The starting design is an 80-residue minibinder that lays two helices across the strands of its target, 2-C-methyl-D-erythritol 2,4-cyclodiphosphate synthase from Actinomycetota. Every structure and effect here is a computer prediction, and none has been confirmed by experiment.

The target: MRVGLGVDAHRLEPGVPLVLGLIAFEHPTGLAGHSDGDVVAHAVCDALLAASGGPDIGVLFPSGADEWKGVTGAAMITHVLEWMAGEGAEPVNVHAVIVCESPRIGPHRDAMQEALTRALGAPVSVHATTTDQMGFTGRGEGISCQAVALVEMGG

The starting binder: GDDDDDDDDEDRRERRRRLLQELKEEVLKQAPEALEKMFERFNKDDDDDDGYSGSGFDEEDLAWMFKNTQQLAQAVLESA

The binder's first helix follows the target strand from V3 to R11 and reaches an acidic patch made of target D8, D46 and D56. Its second helix runs from target M134 and T131 across Q146, V148 and H95. Each mutant is built on the best design so far, which we call the parent.

The first mutant combines A31G, M38Y, R41N and F42R in the first helix. A31 grazes target L5, M38 rests on target V7 to A9, R41 forms salt bridges with target D8 and D46, and F42 covers target A9 to R11. Our model estimates that these mutations sharply diminish binding. It cannot place the mutant with confidence, so there are no new contacts to interpret and no single mutation to blame. The parent stays.

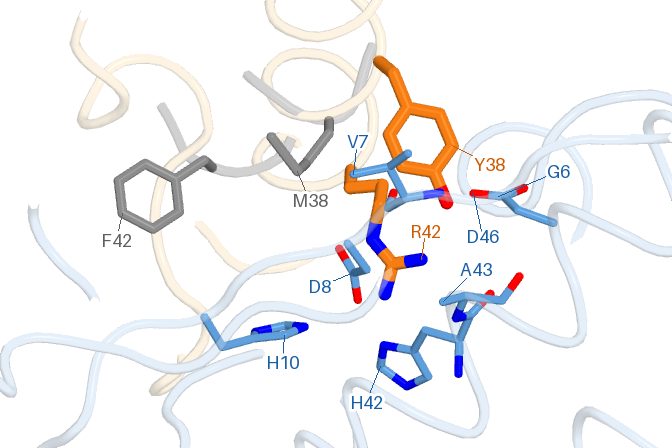
F42R and M38Y, overlaid on the parent's pose near target V7, D8, H10 and D46, with old side chains gray, new ones orange and target residues blue. The close-ups each come from a single predicted structure, whose polar contacts are dashed; the text goes by what most predictions agree on, which may be fewer bonds.

Next come R41D, F42Y, D45S and S79T. Beyond the contacts of R41 and F42, binder D45 brushes target H10 and H34, and S79 hydrogen-bonds to target N93 and H95. Against the target, this form is predicted to perform on a par with the parent, which we keep. D41 and S45 make no lasting contact, while T79 preserves the hydrogen bonds. Y42 adds target F136 and a backbone hydrogen bond to target R11. Either those gains offset the lost salt bridges, or the bridges matter less than they appear to.

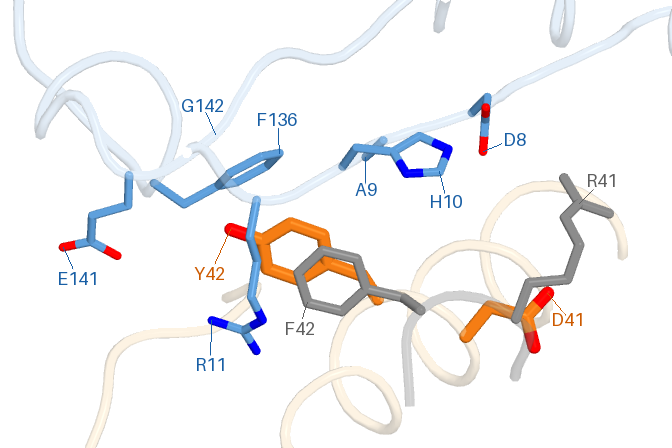
F42Y and R41D, with target D8, A9, H10, R11 and F136.

V27M and L35Y alter two hydrophobic residues: V27 sits against target V3, L5 and V148, and L35 against target V7. Think of the pair as a downgrade to predicted binding, and it is dropped. Y35 still touches target V7, but M27 loses target L5. A compact valine may fit this patch better than a flexible methionine, though the tyrosine could also be responsible.

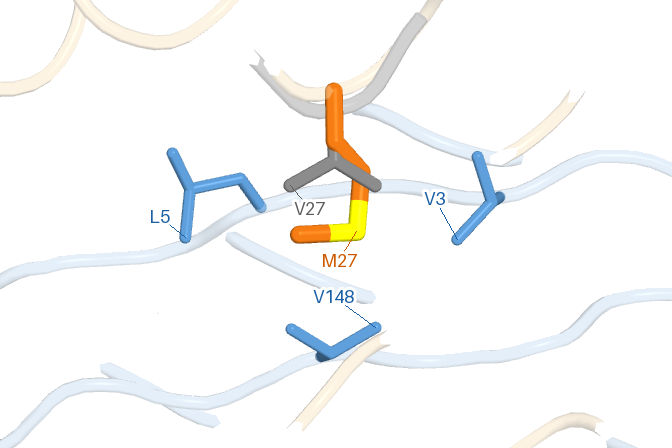
V27M, with target V3, L5 and V148.

Another mutant carries E26R, K37L, K44Y and F57V. E26 leans on target V3, K37 pairs with target D56, K44 has no stable partner, and F57 touches target F136. What happens to modelled binding is that it stays put, and so does the parent. R26 and V57 keep the same neighbors, Y44 finds none, and L37 touches target D56 without the salt bridge. These positions seem tolerant, although new contacts elsewhere, around target G135, E141 and G142, could mask a cost.

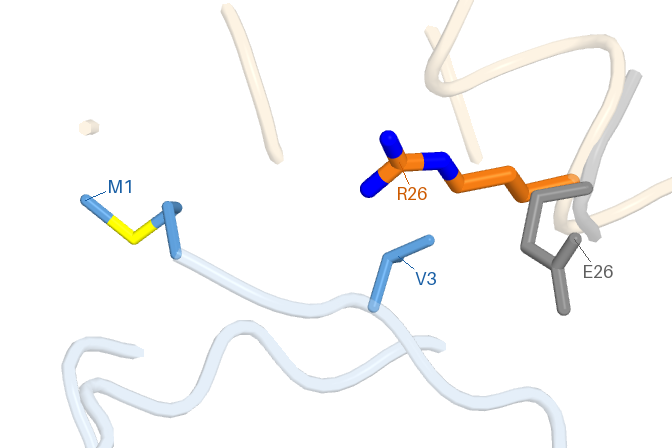
E26R, with target M1 and V3.

Now take Q30L with A73L. Q30 hydrogen-bonds to the backbone of target V3 and L5, while A73 only skims target V148. With both leucines in place, the binder falls far short of the parent in the prediction and is discarded. L30 just grazes target L5, and L73 makes only glancing contact with target V3 and V148. A glutamine amide can satisfy exposed backbone groups along a strand, and leucine cannot. That is the likely cost, though A73L is not tested separately.

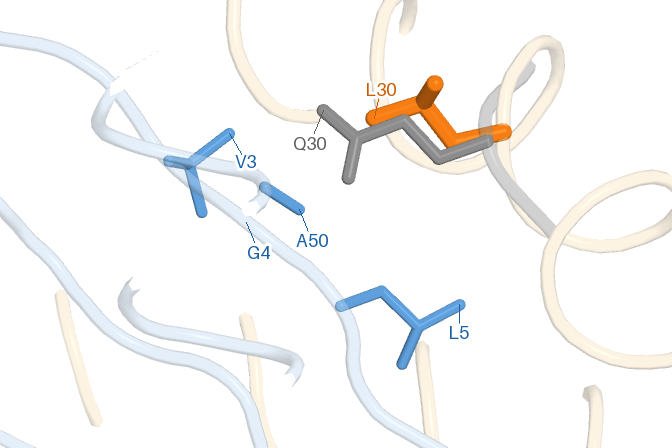
Q30L, with target V3, G4, L5 and A50.

Q30I arrives together with A34E, R41N and S53A. Q30 and R41 hold the polar contacts already described, A34 lies on target L5, and loop residue S53 has no steady partner. Our model estimates that the set weakens binding, so it is not kept. I30 hardly reaches target L5, and the other new side chains engage nothing consistently. Binder E26 and V27 also lose contacts, suggesting that this stretch of helix loosens without its polar anchors.

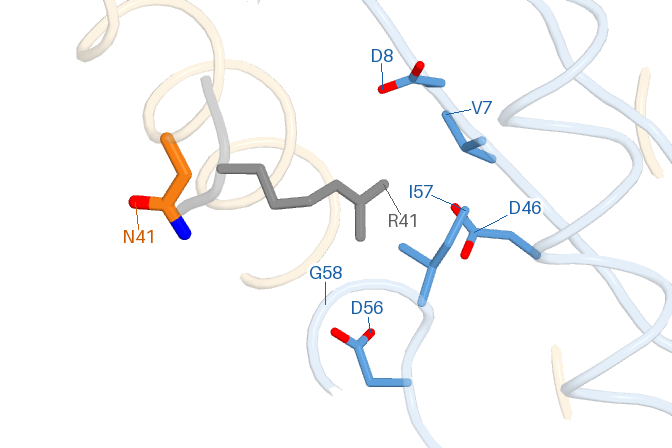
R41N, with target V7, D8, D46, D56 and I57.

V76F acts alone, in the second helix. V76 contacts target H95, V148 and L150, and its backbone hydrogen-bonds to target N93. The phenylalanine form is expected to bind about as well as the parent, which remains. The ring covers the same residues, but the hydrogen bond disappears, along with some packing elsewhere. There appears to be room for bulk here, but no reward for it.

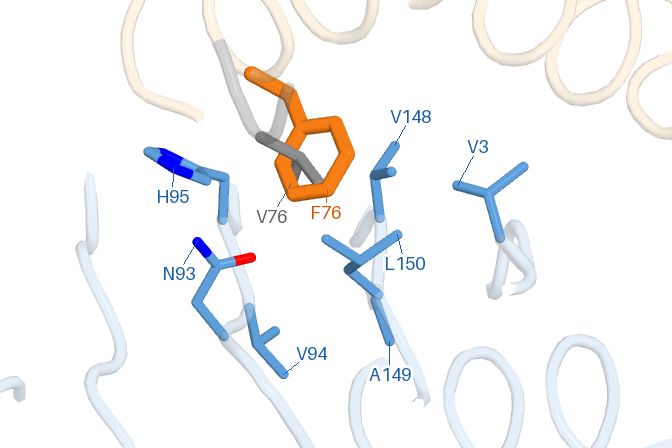
V76F, with target N93, H95, V148 and L150.

A34F and D61Q touch both helices. A34 rests on target L5, and D61 lightly brushes target M134 to F136. Think of this combination as a major downgrade to computed binding, and it is left behind. F34 spreads over target L5, G6 and V7, while Q61 stays peripheral. Binder L35 loses target V7, and binder M38 loses target D8 and A9, so the ring may be propping the helix off the strand.

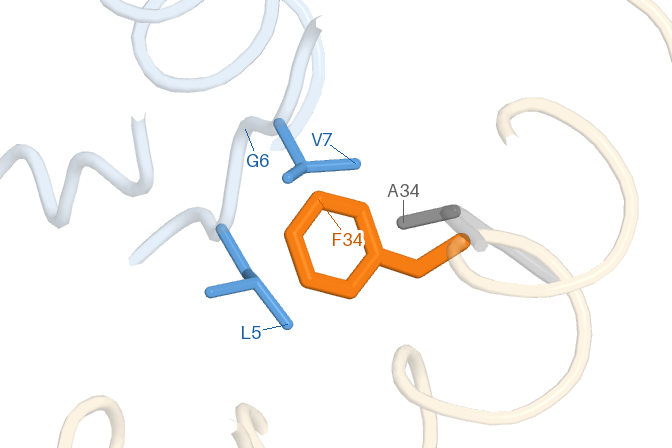
A34F, with target L5, G6 and V7.

L72A trims a second-helix leucine that spans target H95 to V97 and Q146 to V148. Predicted binding goes up, and this mutant becomes the parent. A72 touches only target H95 and V148, and hydrogen bonds to target Q146 and H95 are lost elsewhere. However, binder T69 now nestles against target Q146, and binder V76 against target N93. A smaller side chain may let the helix settle more comfortably on the sheet. Touching more residues does not always mean fitting better.

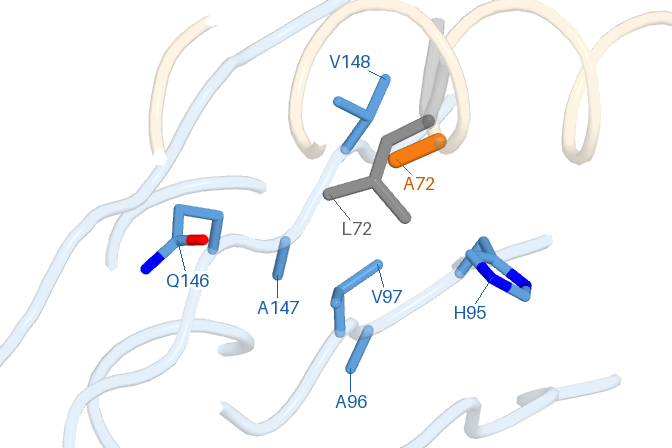
L72A, with target H95, V97, Q146 and V148.

K37R and M38A change neighbors in the first helix, where K37 forms a salt bridge with target D56 and M38 lies over target V7 to A9. With the pair in place, the binder is predicted to outperform the parent, and both mutations carry forward. R37 keeps the salt bridge. A38 retains target V7 and D8, and binder A34 now reaches target V7 too. Less bulk may allow a closer approach, but the arginine could share the credit.

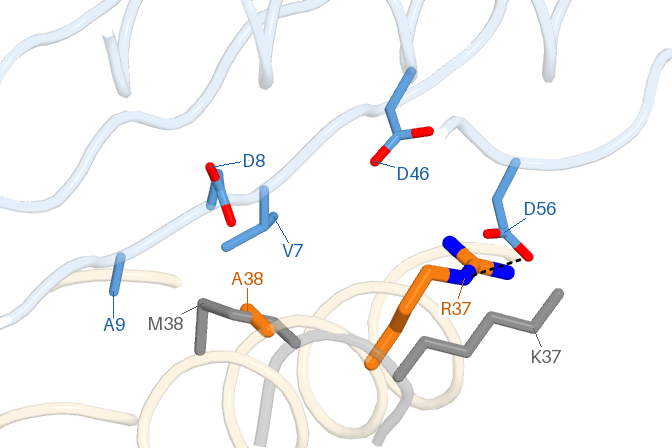
M38A and K37R, with target V7, D8, A9, D46 and D56.

D49K reverses a charge in the binder's loop, at a residue with no persistent target contact. Our model estimates that it leaves binding essentially unchanged, so the parent stands. K49 finds no partner either, which probably explains why the charge matters so little.

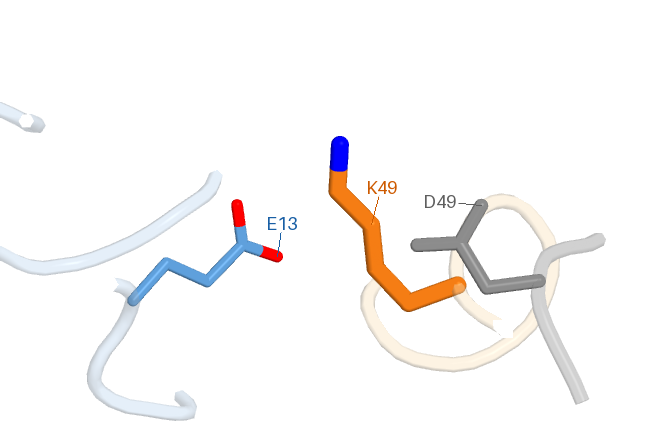
D49K, with target E13.

A72I puts a branched side chain where alanine rests on target V148. The isoleucine form is predicted to perform worse than the parent, so alanine stays. I72 reaches target H95, V97, Q146 and V148, but binder M65 loses target F136 and binder N68 loses target V97. Alanine has now beaten both leucine and isoleucine, suggesting that bulk here disturbs how the helix sits.

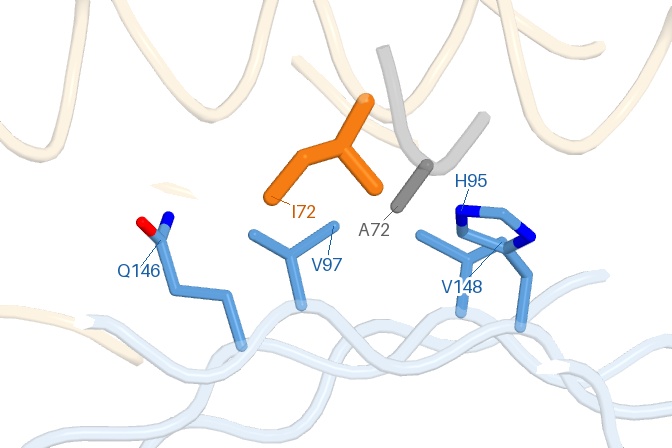
A72I, with target H95, V97, Q146 and V148.

The next mutant brings V27M, Q30V, D61M and M65S. V27 and Q30 hold the target's V3 to L5 stretch. In this parent, D61 hydrogen-bonds to the backbone of target F136, and M65 lies against target F136 and Q146. Think of the set as a steep downgrade to expected binding, and it goes no further. M27 keeps its neighbors and adds target G4, but V30 loses contact, M61 cannot make the hydrogen bond, and S65 scarcely reaches target Q146. Weakening both helices at once is a plausible cause.

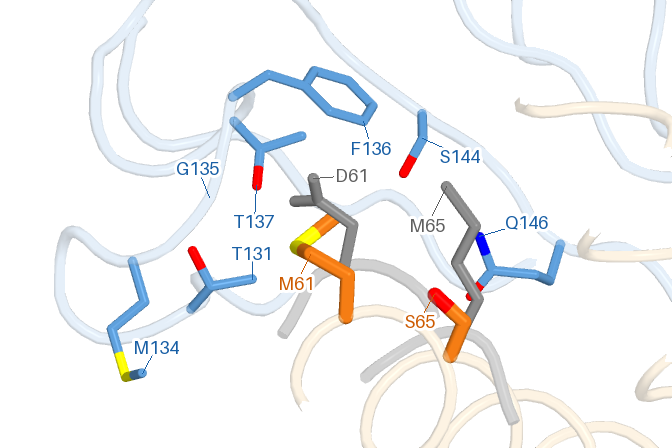
D61M and M65S, with target M134, G135, F136 and Q146.

F42Y returns, now with D46N, Q70M and A75E. F42 covers target A9 to R11 and F136, with a backbone hydrogen bond to target R11. Binder D46 forms a salt bridge with that arginine, Q70 has no regular partner, and A75 touches target H95. In the model, binding goes up, making this the new parent. Y42 and E75 keep their predecessors' contacts, while N46 and M70 make no stable ones. The contacts do not explain the gain, which comes despite a lost salt bridge.

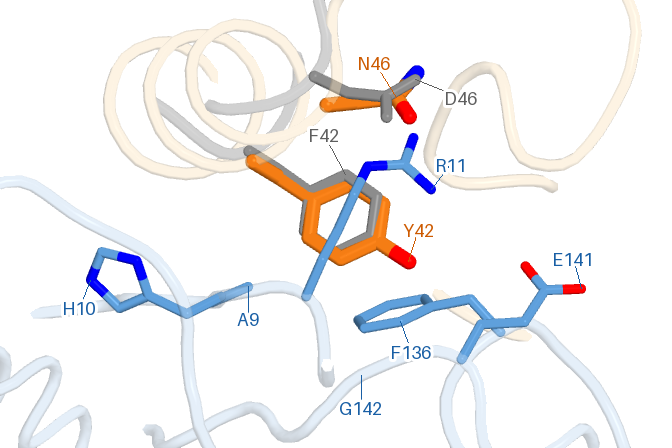
F42Y and D46N, with target A9, H10, R11 and F136.

A38L enlarges the alanine lying on target V7 and D8. With leucine in place, the binder underperforms the parent in the prediction, so A38 is retained. L38 reaches target A9, but binder A34 loses target V7, and binder R41 loses target D56 and I57. This single mutation supports the idea that position 38 works best when small.

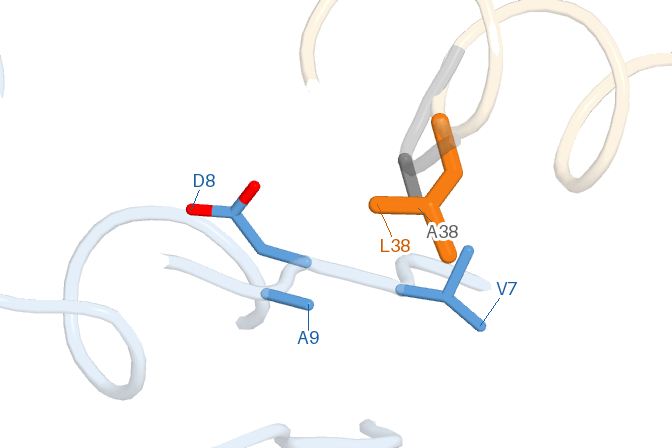
A38L, with target V7, D8 and A9.

A34K places a long, charged side chain where alanine meets target L5 and V7. Our model estimates that it diminishes binding, and the parent is unchanged. K34 forms a salt bridge with target D46 and a hydrogen bond to the backbone of target L5, yet binder L23, V27 and Q30 each lose a contact. Attractive polar bonds apparently cannot pay for poorer seating of the helix.

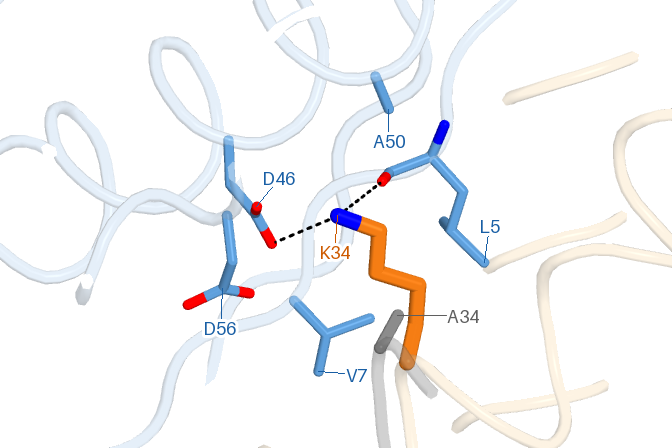
A34K, with target L5, V7 and D46.

D45E and W64F are both conservative. D45 grazes target R11, and W64 rests on target T131. This form is predicted to perform about level with the parent and is not adopted. E45 remains at the margin, while F64 touches target T131 and M134. Either aromatic ring seems able to serve here.

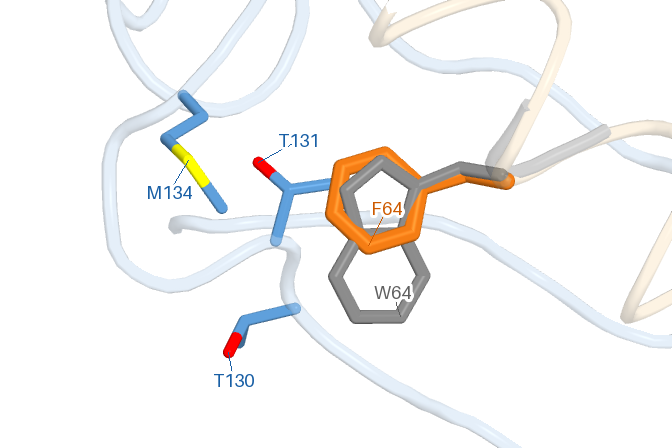
W64F, with target T130, T131 and M134.

The best design overall carries K37R, M38A, F42Y, D46N, Q70M, L72A and A75E. Its interface is modelled with confidence, and it is predicted to bind far better than the start.

The final binder: GDDDDDDDDEDRRERRRRLLQELKEEVLKQAPEALERAFERYNKDNDDDDGYSGSGFDEEDLAWMFKNTMQAAQEVLESA

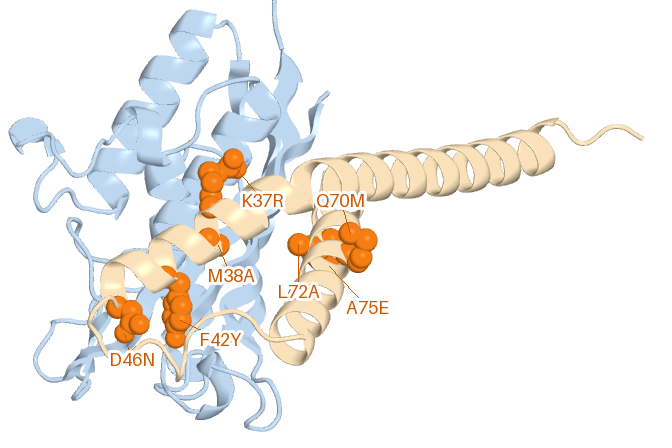
The final complex, with the target pale blue, the binder pale orange and side chains that differ from the start as orange spheres.

Against this target, the predictions favor small side chains where the helices lie on the strands: alanine at binder positions 34, 38 and 72, facing target L5, V7, D8 and V148. Larger replacements fare worse even when they add contacts. The predictions also favor glutamine at binder position 30, bonding to the backbone of target V3 and L5, since every mutant with a hydrophobic replacement there loses ground, though always alongside other mutations.

Around these anchors, the favored design uses hydrophobic L23, V27 and V76 to cover target V3, L5, V148 and L150, and aromatic rings at binder positions 42 and 64 to meet target A9 to R11 and T131. Binder D61, M65 and N68 hold the region around target F136 and Q146. Binder R37 and R41 complement the acidic patch, although mutants lacking either salt-bridging residue can match their parent. Above all, the predictions favor helices that sit snugly on the sheet, so avoid crowding positions 34, 38 and 72 or giving up the hydrogen bonds at position 30.